The target is a TIGR03668 family PPOX class F420-dependent oxidoreductase from Actinomycetota.

Target sequence, whose residues are cited without a prefix: MGQSASVAELPPWARTLLERSRVARLGMVDDEGGPRVLPITYAMADGALVTAVDHKRKQTPPDRLARVRWLRARPRAALTVDRYEEDWTELGWVQAIGRVTILDAADAAGAIAALRSRYPQYRDRAPAGPVLLLEPDRVLWWRA

Starting antibody Fv, with heavy (H:) and light (L:) chains each numbered sequentially: VH: EVQLVESGGGLVQPGGSLRLSCAASGYTFSKSRAHWVRQAPGKGLEWVGYNLASLGVINYNEKFKGRFTISSDKSKNTAYLQMNSLRAEDTAVYYCSRSGTGYYLDYWGQGTLVTVSS VL: DIQMTQSPSSLSASVGDRVTITCRASQAIYNKLAWYQQKPGKAPKLLIYSASNLQTGVPSRFSGSGSGTDFTLTISSLQPEDFATYYCQESFDDPFTFGQGTKVEIK

Predicted structure:
């Protein structure tokens, strides 16, 4: 098990896991101080991890989603990716913990571009935003 | 050696516009946050916003969003602050400074004075 | 927005004195606090980051302590070049706010 202050020191296997995973789990604290964990699409760019609030339908404005309210009140989150194999000697995970900045999509064009590069679904229709920019200040990893 | 040099300050009438520049050298400009901080005469420090050019991120103090526009030109290692609809209370020395992800401002330019007066 | 309150607003001290300046955040900011020194006509200079880490090139008579909401900058033996205004700044969440400053003057 290892840890560092940034993604820059990740061993190659952990960097690959973080860069190649298609879904991450984002942990945050809700209005009542309780834990919440949500699946997200994401991209890694320049040591940061980006995701966009793209409610799949237009019935709820993106800026009213509970996760945006929670992160506005408590702007820290944890992002985890993992590999599960039935051969448990192949298990591993990476966790990035840090501050979240909430940005209008218009003010985060590079983050939107990174997401569009990874997900064909965003190339047809860019996420409306807001963008959540996770800047890790603590990164942990473990492998069997 | 890290250096930040502001320019473009001067006297401008209320309602006018001015563009400030911050020329950076001695580090990888696009991968650091370029901050703007202002200080009115005899007063404290006020954060205006930053640009992170590598990600195309601009983060504003909401107080200034709409009147002020932050941008950069990576090819020139230069950050910009476009100030519009200037008011007397915008009179200040404007500094640029640099941070990483820790958001502490480790290098500062010398500042450029903006005076908004009739 | 996080409000940062410095105390005192000003103080008078003699060379060799131990000087203590405090900074209080309106909410918990962990250790995400920086201290700056500003001399008249000059840009601020970073002294302390992450509450207690001394910036390269800053004399060891400067130290920082605290976490959560209450933070302290200490100058163990004031020198003539230390007469300046000192600012704290939270590095926790935008907008990144500064304290109002503490002017340290010669007695």
């Amino acid at each position: 098990m290892g840890q560092s202050a940034s993604v820059a020191e990740l061993p190659p296997w952990a960097r690959t896991l973080l860069e190649r995973s298609r879904v991450a789990r984002l942990g945050m604290v809700d209005d009542e101080g309780g834990p919440r964990v949500l699946p997200i699409t994401y991209a890694m760019a320049d040591g940061a991890l980006v995701t966009a609030v793209d409610h799949k339908r237009k019935q709820t404005p993106p800026d009213r989603l509970a996760r945006v309210r929670w992160l506005r009140a408590r702007p820290r989150a944890a992002l985890t990716v993992d590999r599960y194999e039935e051969d448990w000697t192949e298990l591993g995970w990476v966790q990035a913990i840090g501050r979240v900045t909430i940005l209008d999509a218009a003010d985060a064009a590079g983050a939107i571009a990174a997401l569009r590069s990874r997900y064909p679904q965003y190339r047809d229709r860019a996420p409306a935003g807001p963008v959540l920019l996770l800047e890790p200040d603590r990164v942990l990893w473990w492998r069997a | 050696e890290v250096q930040l040099v502001e320019s473009g300050g001067g006297l401008v009438q209320p309602g006018g516009s001015l563009r400030l520049s911050c020329a950076a050298s001695g580090y990888t400009f696009s991968k650091s946050r370029a901050h703007w901080v202002r200080q009115a005469p005899g007063k404290g420090l006020e954060w205006v916003g930053y640009n992170l050019a590598s990600l195309g991120v601009i983060n504003y103090n909401e107080k200034f969003k709409g009147r002020f526009t932050i941008s950069s030109d990576k090819s020139k290692n230069t950050a910009y602050l476009q100030m519009n609809s200037l008011r007397a209370e915008d009179t200040a020395v404007y500094y640029c400074s640099r941070s990483g992800t820790g958001y502490y401002l480790d290098y500062w330019g010398q500042g450029t004075l903006v005076t908004v007066s009739s | 927005d996080i409000q940062m309150t410095q105390s005192p607003s000003s103080l008078s001290a003699s060379v060799g004195d131990r000087v203590t300046i405090t900074c209080r955040a309106s909410q918990a900011i962990y250790n995400k606090l920086a201290w700056y020194q500003q001399k008249p006509g000059k840009a601020p200079k970073l002294l302390i980051y992450s509450a207690s880490n001394l910036q390269t090139g800053v004399p060891s008579r400067f130290s920082g302590s605290g976490s959560g909401t209450d933070f302290t900058l200490t100058i163990s033996s004031l020198q003539p070049e230390d007469f300046a205004t000192y600012y704290c700044q939270e590095s926790f969440d935008d907008p990144f706010t500064f304290g109002q400053g503490t002017k340290v003057e010669i007695k």

All structures and outcomes described here come from computation, and none reflects a measurement of binding.

### Candidate 1

With tyrosine in place of H:Lys31, phenylalanine in place of H:Leu55 and lysine in place of L:Asp94, predicted affinity falls steeply. Originally, H:Lys31 rests against Asp46, H:Leu55 against Ala45 and Asp46, and L:Asp94 forms a salt bridge with Arg99. The mutant cannot be placed reliably, so added bulk and charge reversal are only possible causes. The starting design remains the current lead.

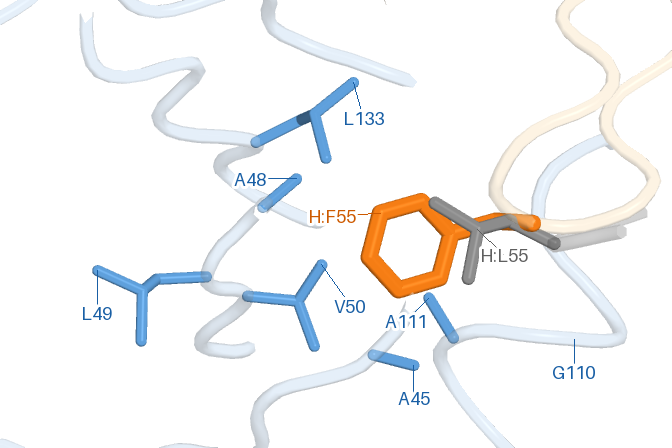
Phenylalanine (orange) in place of H:Leu55 (gray), with target residues including Ala45, Gly110 and Ala111 in blue. Here and below, any dashes link polar atoms that lie close in one sampled model; the text follows the consensus of the predictions, so the two can differ.

### Candidate 2

Glutamate in place of H:Gly56, lysine in place of H:Thr101 and threonine in place of H:Gly102 are together computed to be favorable, giving a new lead. H:Glu56 keeps the backbone hydrogen bond to Ala109 and adds packing there. Where threonine lay against Glu135, the longer H:Lys101 hydrogen-bonds to the backbone of Ala5 and Pro136. Position H:102 makes no lasting contact either way. The additions plausibly outweigh a lost backbone bond between H:Leu55 and Ala111.

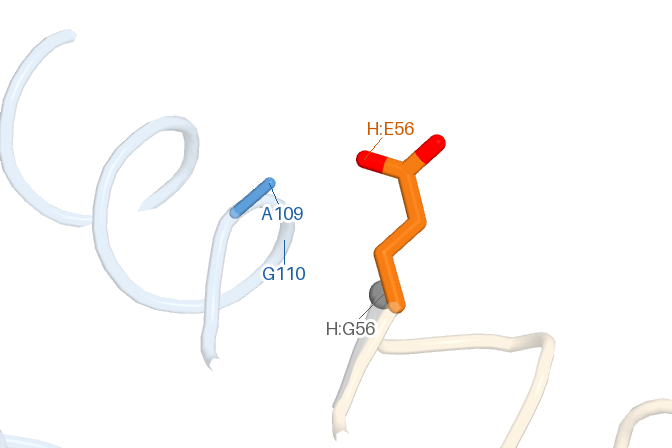
Glutamate in place of H:Gly56, beside Ala109 and Gly110.

### Candidate 3

Glutamate in place of H:Tyr50, with serine in place of H:Tyr103, weakens the modelled interaction. Position H:50 loses a faint contact with Thr101. H:Ser103 hydrogen-bonds to Arg99 but gives up tyrosine's packing there and its bond to Glu135, suggesting that a hydroxyl alone cannot replace the ring.

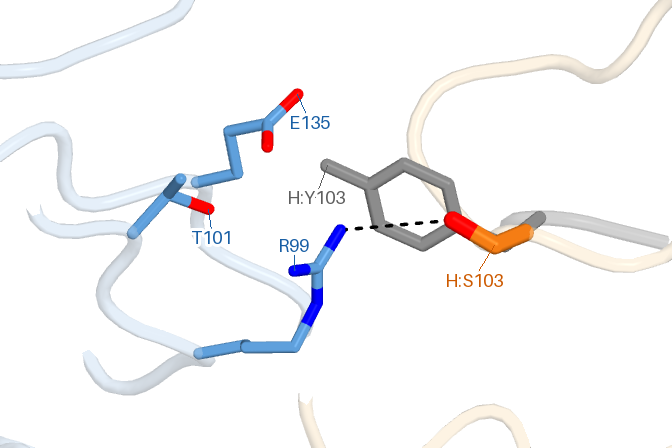
Serine in place of H:Tyr103, with Arg99, Thr101 and Glu135.

### Candidate 4

The candidate with proline in place of H:Leu55 and arginine in place of L:Lys32 comes out far behind in the prediction. No dependable complex emerges. Proline, rigid and lacking an amide hydrogen, may disrupt the backbone bond to Gly110, while arginine retains a positive charge that previously sat near Arg76.

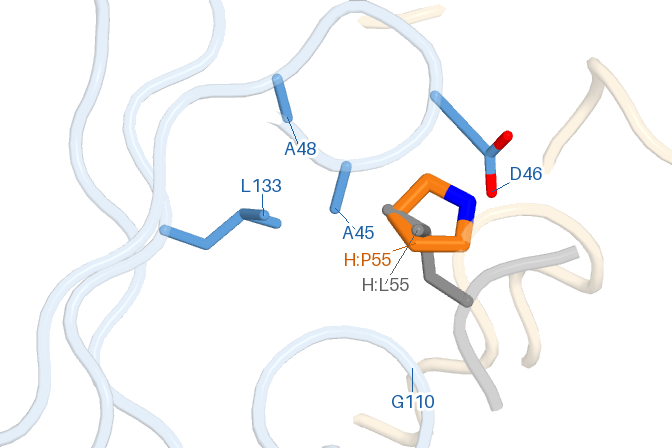
Proline in place of H:Leu55, near Ala45, Asp46 and Gly110.

### Candidate 5

Phenylalanine in place of H:Leu55, paired with lysine in place of L:Tyr30, is computed to be strongly unfavorable. The binding geometry is uncertain. Since L:Tyr30 has no persistent contact in the current lead, disturbance of leucine's fit against Ala45 and Asp46 is the likelier cause, though it is not isolated.

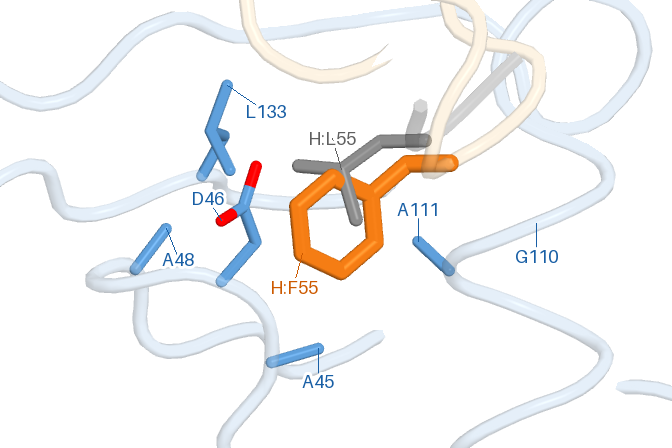
Phenylalanine in place of H:Leu55, among Ala45, Asp46, Gly110 and Leu133.

### Candidate 6

With tryptophan in place of H:Ser54 and tyrosine in place of H:Ile58, predicted affinity falls. Tryptophan trades serine's hydrogen bond to Asp46 for packing against Ala45 and Asp46. Tyrosine keeps the backbone bond to Asp107 and leans on that residue. Aromatic bulk beside these carboxylates appears poor compensation for a polar bond.

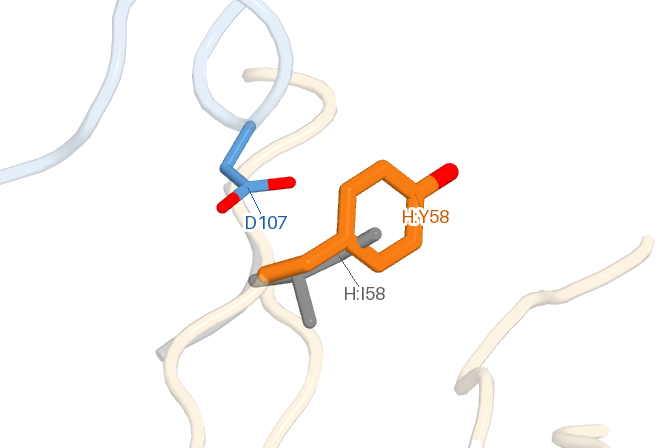
Tyrosine in place of H:Ile58, next to Asp107.

### Candidate 7

Valine in place of L:Ser91 and alanine in place of L:Asp93 strengthen the modelled interaction, and both mutations join the current lead. Valine grazes Arg99, where serine had no stable contact. Alanine surrenders a salt bridge to Arg99 and packing against Pro75, only brushing these residues and Arg72. The contacts do not explain the gain.

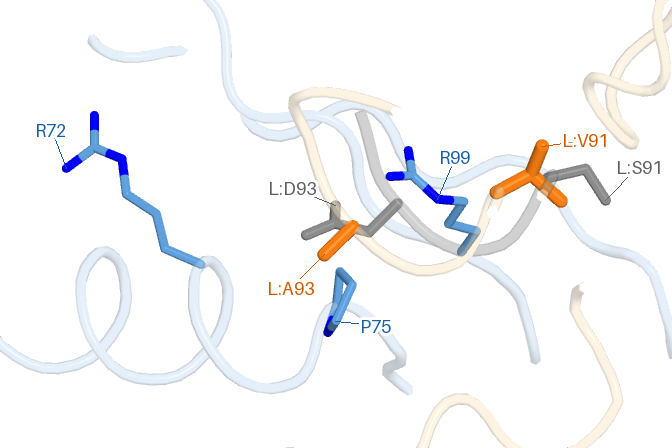
Alanine in place of L:Asp93 and valine in place of L:Ser91, with Arg72, Pro75 and Arg99.

### Candidate 8

Valine in place of H:Tyr50, combined with leucine in place of H:Ile58, comes out behind in the prediction. Leucine preserves the backbone bond to Asp107, but valine no longer reaches Thr101. Hydrogen bonds from H:Tyr103 to Thr101 and from L:Phe92 to Arg99 also disappear, perhaps outweighing gains that include a salt bridge between L:Lys32 and Asp137.

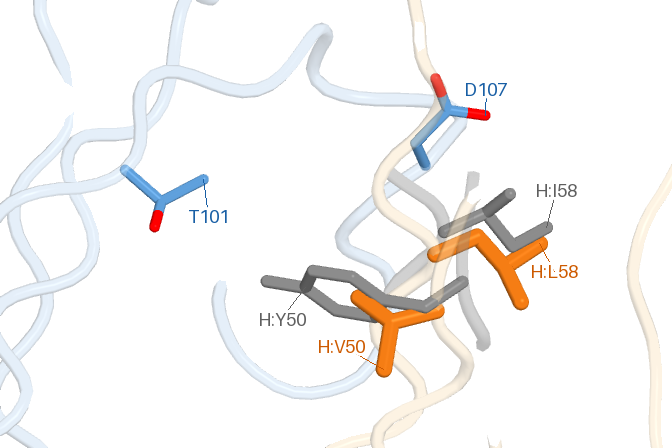
Leucine in place of H:Ile58 and valine in place of H:Tyr50, with Thr101 and Asp107.

### Candidate 9

Methionine in place of H:Leu52 and aspartate in place of H:Asn59 are computed to be unfavorable. Methionine loses a marginal contact with Glu135, while aspartate lies against Leu103 as asparagine did. So little changes that the cause is unclear, although a charge beside a hydrophobic side chain may be costly.

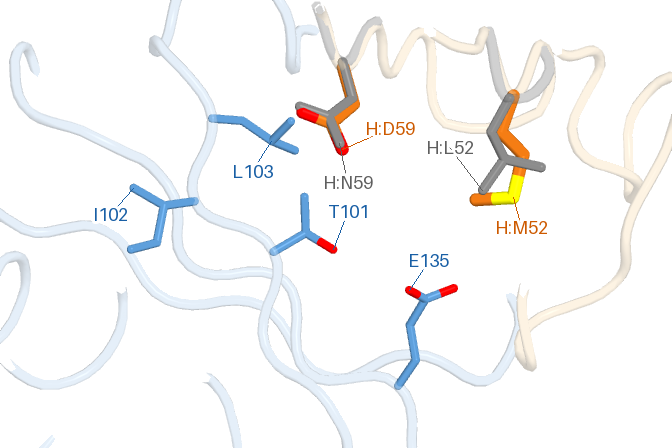
Aspartate in place of H:Asn59 and methionine in place of H:Leu52, near Leu103 and Glu135.

### Candidate 10

Given aspartate in place of H:Ser54, serine in place of H:Lys101 and arginine in place of H:Tyr103, the modelled interaction gets weaker. Aspartate faces Asp46 with a like charge instead of a hydrogen bond, and serine loses the bonds to Ala5 and Pro136. Arginine pairs with Glu135 but approaches Arg99, which loses its contacts with L:Asp94 and L:Phe96. Repulsion at both sites probably contributes.

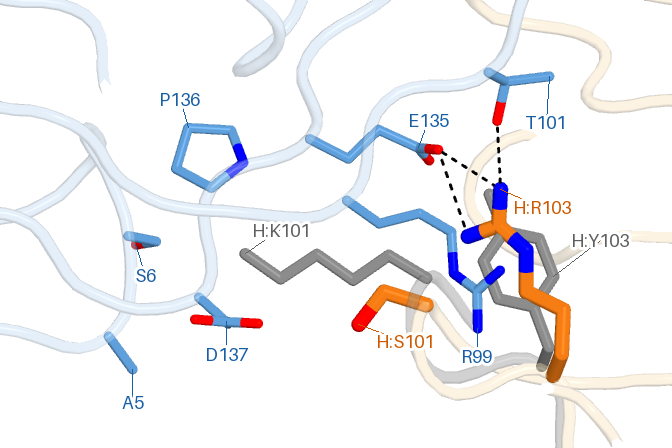
Arginine in place of H:Tyr103 and serine in place of H:Lys101, with Ala5, Arg99, Glu135 and Pro136.

### Candidate 11

Proline in place of H:Val57 and serine in place of H:Asn59 lower predicted affinity sharply. Both original residues contact Leu103, and valine also meets Ala108. No trustworthy arrangement is found for the mutant, but proline could distort a segment whose neighboring residues bond to the target backbone.

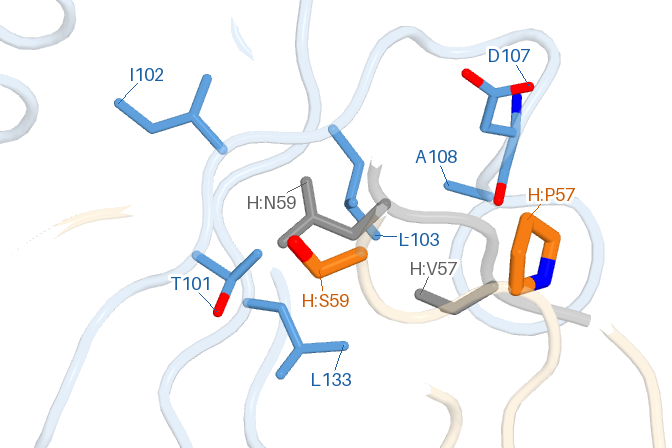
Proline in place of H:Val57 and serine in place of H:Asn59, near Leu103, Asp107 and Ala108.

### Candidate 12

With arginine in place of both H:Leu52 and H:Leu55, the candidate comes out behind in the prediction. H:Arg52 forms a salt bridge with Asp46, and H:Arg55 forms one with Glu135 while bonding to the backbone of Ala45 and Asp46. These apparently fail to repay the loss of the backbone bond to Gly110 and of H:Tyr103's bonds to Thr101 and Glu135.

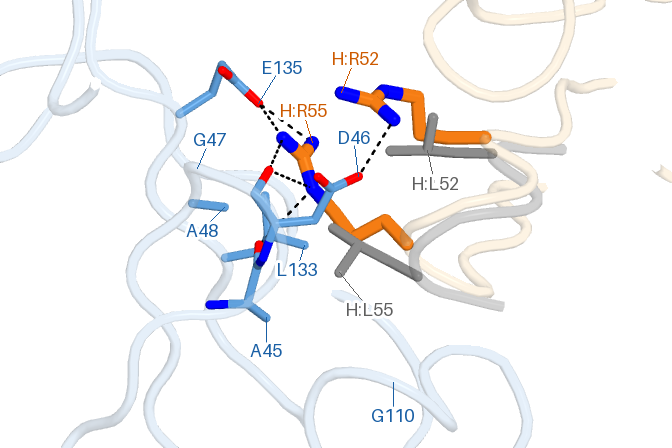
Arginine in place of H:Leu55 and H:Leu52, with Ala45, Asp46, Gly110 and Glu135.

### Candidate 13

Serine in place of H:Leu55 and methionine in place of L:Phe96 make the modelled interaction much weaker. Serine holds the backbone bond to Gly110 but loses the packing against Ala45 and Asp46, and methionine scarcely meets Arg99, where the ring had rested. H:Lys31 also loses a salt bridge to Asp46. Reduced packing at both positions is a reasonable explanation.

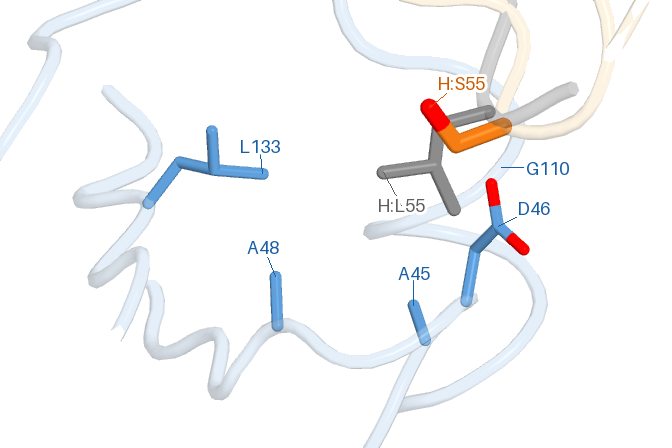
Serine in place of H:Leu55, beside Ala45, Asp46 and Gly110.

### Candidate 14

With leucine in place of H:Glu56 and histidine in place of L:Val91, predicted affinity drops. Leucine retains the Ala109 contacts and adds Gly110, whereas histidine loses valine's light touch on Arg99. These small differences leave the decline unexplained.

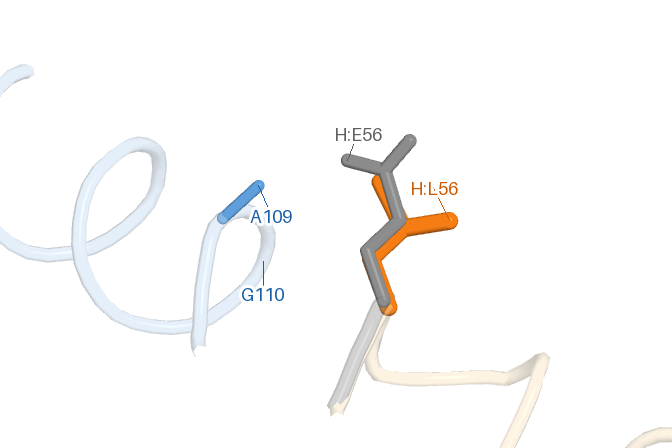
Leucine in place of H:Glu56, with Ala109 and Gly110.

### Candidate 15

Phenylalanine in place of H:Leu55, now with serine in place of H:Glu56, is computed to be unfavorable. The ring extends its packing to Val50, Gly110, Ala111 and Leu133, and both positions keep their backbone bonds. However, serine stops packing against Ala109, and H:Tyr103 loses its bond to Thr101. Broader contact seemingly need not mean a better fit.

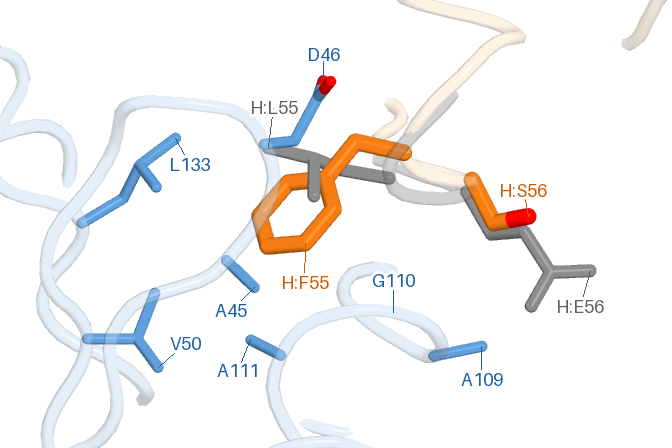
Phenylalanine in place of H:Leu55 and serine in place of H:Glu56, among Ala45, Val50, Ala109 and Leu133.

### Candidate 16

Arginine in place of H:Lys101 and asparagine in place of L:Asp94 leave predicted affinity essentially unchanged, and the current lead stays. Arginine keeps only the bond to Pro136, and asparagine forfeits the salt bridge to Arg99. A new hydrogen bond from the backbone of L:Val91 to Arg99 may compensate.

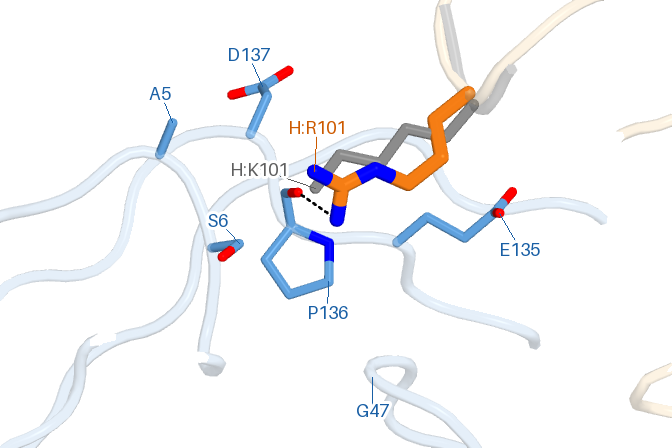
Arginine in place of H:Lys101, near Ala5, Glu135 and Pro136.

### Candidate 17

With tyrosine in place of L:Phe92 and arginine in place of L:Phe96, predicted affinity rises, and both mutations are kept. Tyrosine preserves the packing against Pro75 and the backbone bond to Arg99, while arginine exchanges packing for a like charge near Arg99. Neither accounts for the gain locally. It may arise in the heavy chain, where H:Leu55 regains its bond to Ala111, H:Arg33 settles against Glu135 and H:Asn59 meets Thr101, although polar links to Asp46, Thr101 and Pro136 are lost.

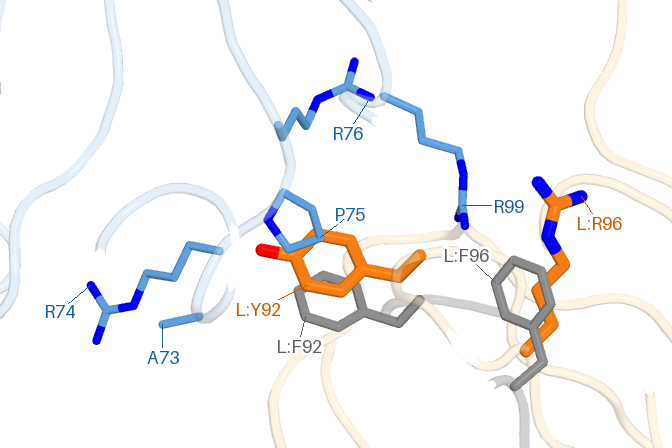
Tyrosine in place of L:Phe92 and arginine in place of L:Phe96, with Pro75, Arg76 and Arg99.

### The resulting design

Candidate 17, which also carries the mutations of candidates 2 and 7, is the best overall and comes out far ahead of the starting design in the prediction, with a confidently modelled interface.

Final sequence: VH: EVQLVESGGGLVQPGGSLRLSCAASGYTFSKSRAHWVRQAPGKGLEWVGYNLASLEVINYNEKFKGRFTISSDKSKNTAYLQMNSLRAEDTAVYYCSRSGKTYYLDYWGQGTLVTVSS VL: DIQMTQSPSSLSASVGDRVTITCRASQAIYNKLAWYQQKPGKAPKLLIYSASNLQTGVPSRFSGSGSGTDFTLTISSLQPEDFATYYCQEVYADPRTFGQGTKVEIK

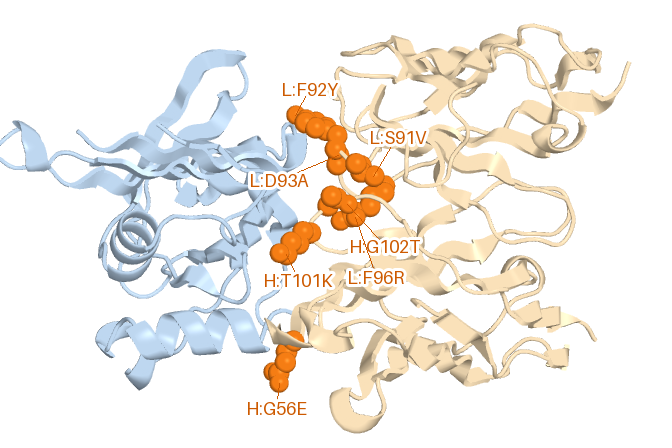
The final complex, with the target pale blue, the binder pale orange and side chains that differ from the start as orange spheres.

The predictions favor a CDR-H2 whose backbone, at H:55, H:56 and H:58, bonds to the target between Asp107 and Ala111. They prefer a small hydrogen-bond donor at H:54 for Asp46, leucine at H:55 against Ala45 and Asp46, glutamate at H:56, and compact, uncharged residues at H:57 and H:59 against Leu103. Positive side chains complement the acidic surface: H:Arg33 pairs with Glu135, H:Lys65 with Asp104 and Asp107, and L:Lys32 with Asp137.

Around Arg99, they favor tyrosine at H:103 and backbone hydrogen bonds from L:91 to L:93. L:Asp94 supplies a salt bridge, but the acid at either L:93 or L:94 can be lost without net predicted cost in the combinations tried.

The changes to avoid are proline in the CDR-H2 contact segment, replacement of H:Leu55, an acidic or bulky residue at H:54, and removal of the rings at H:50 and H:103. Because every candidate combines mutations, these preferences for individual positions remain inferences.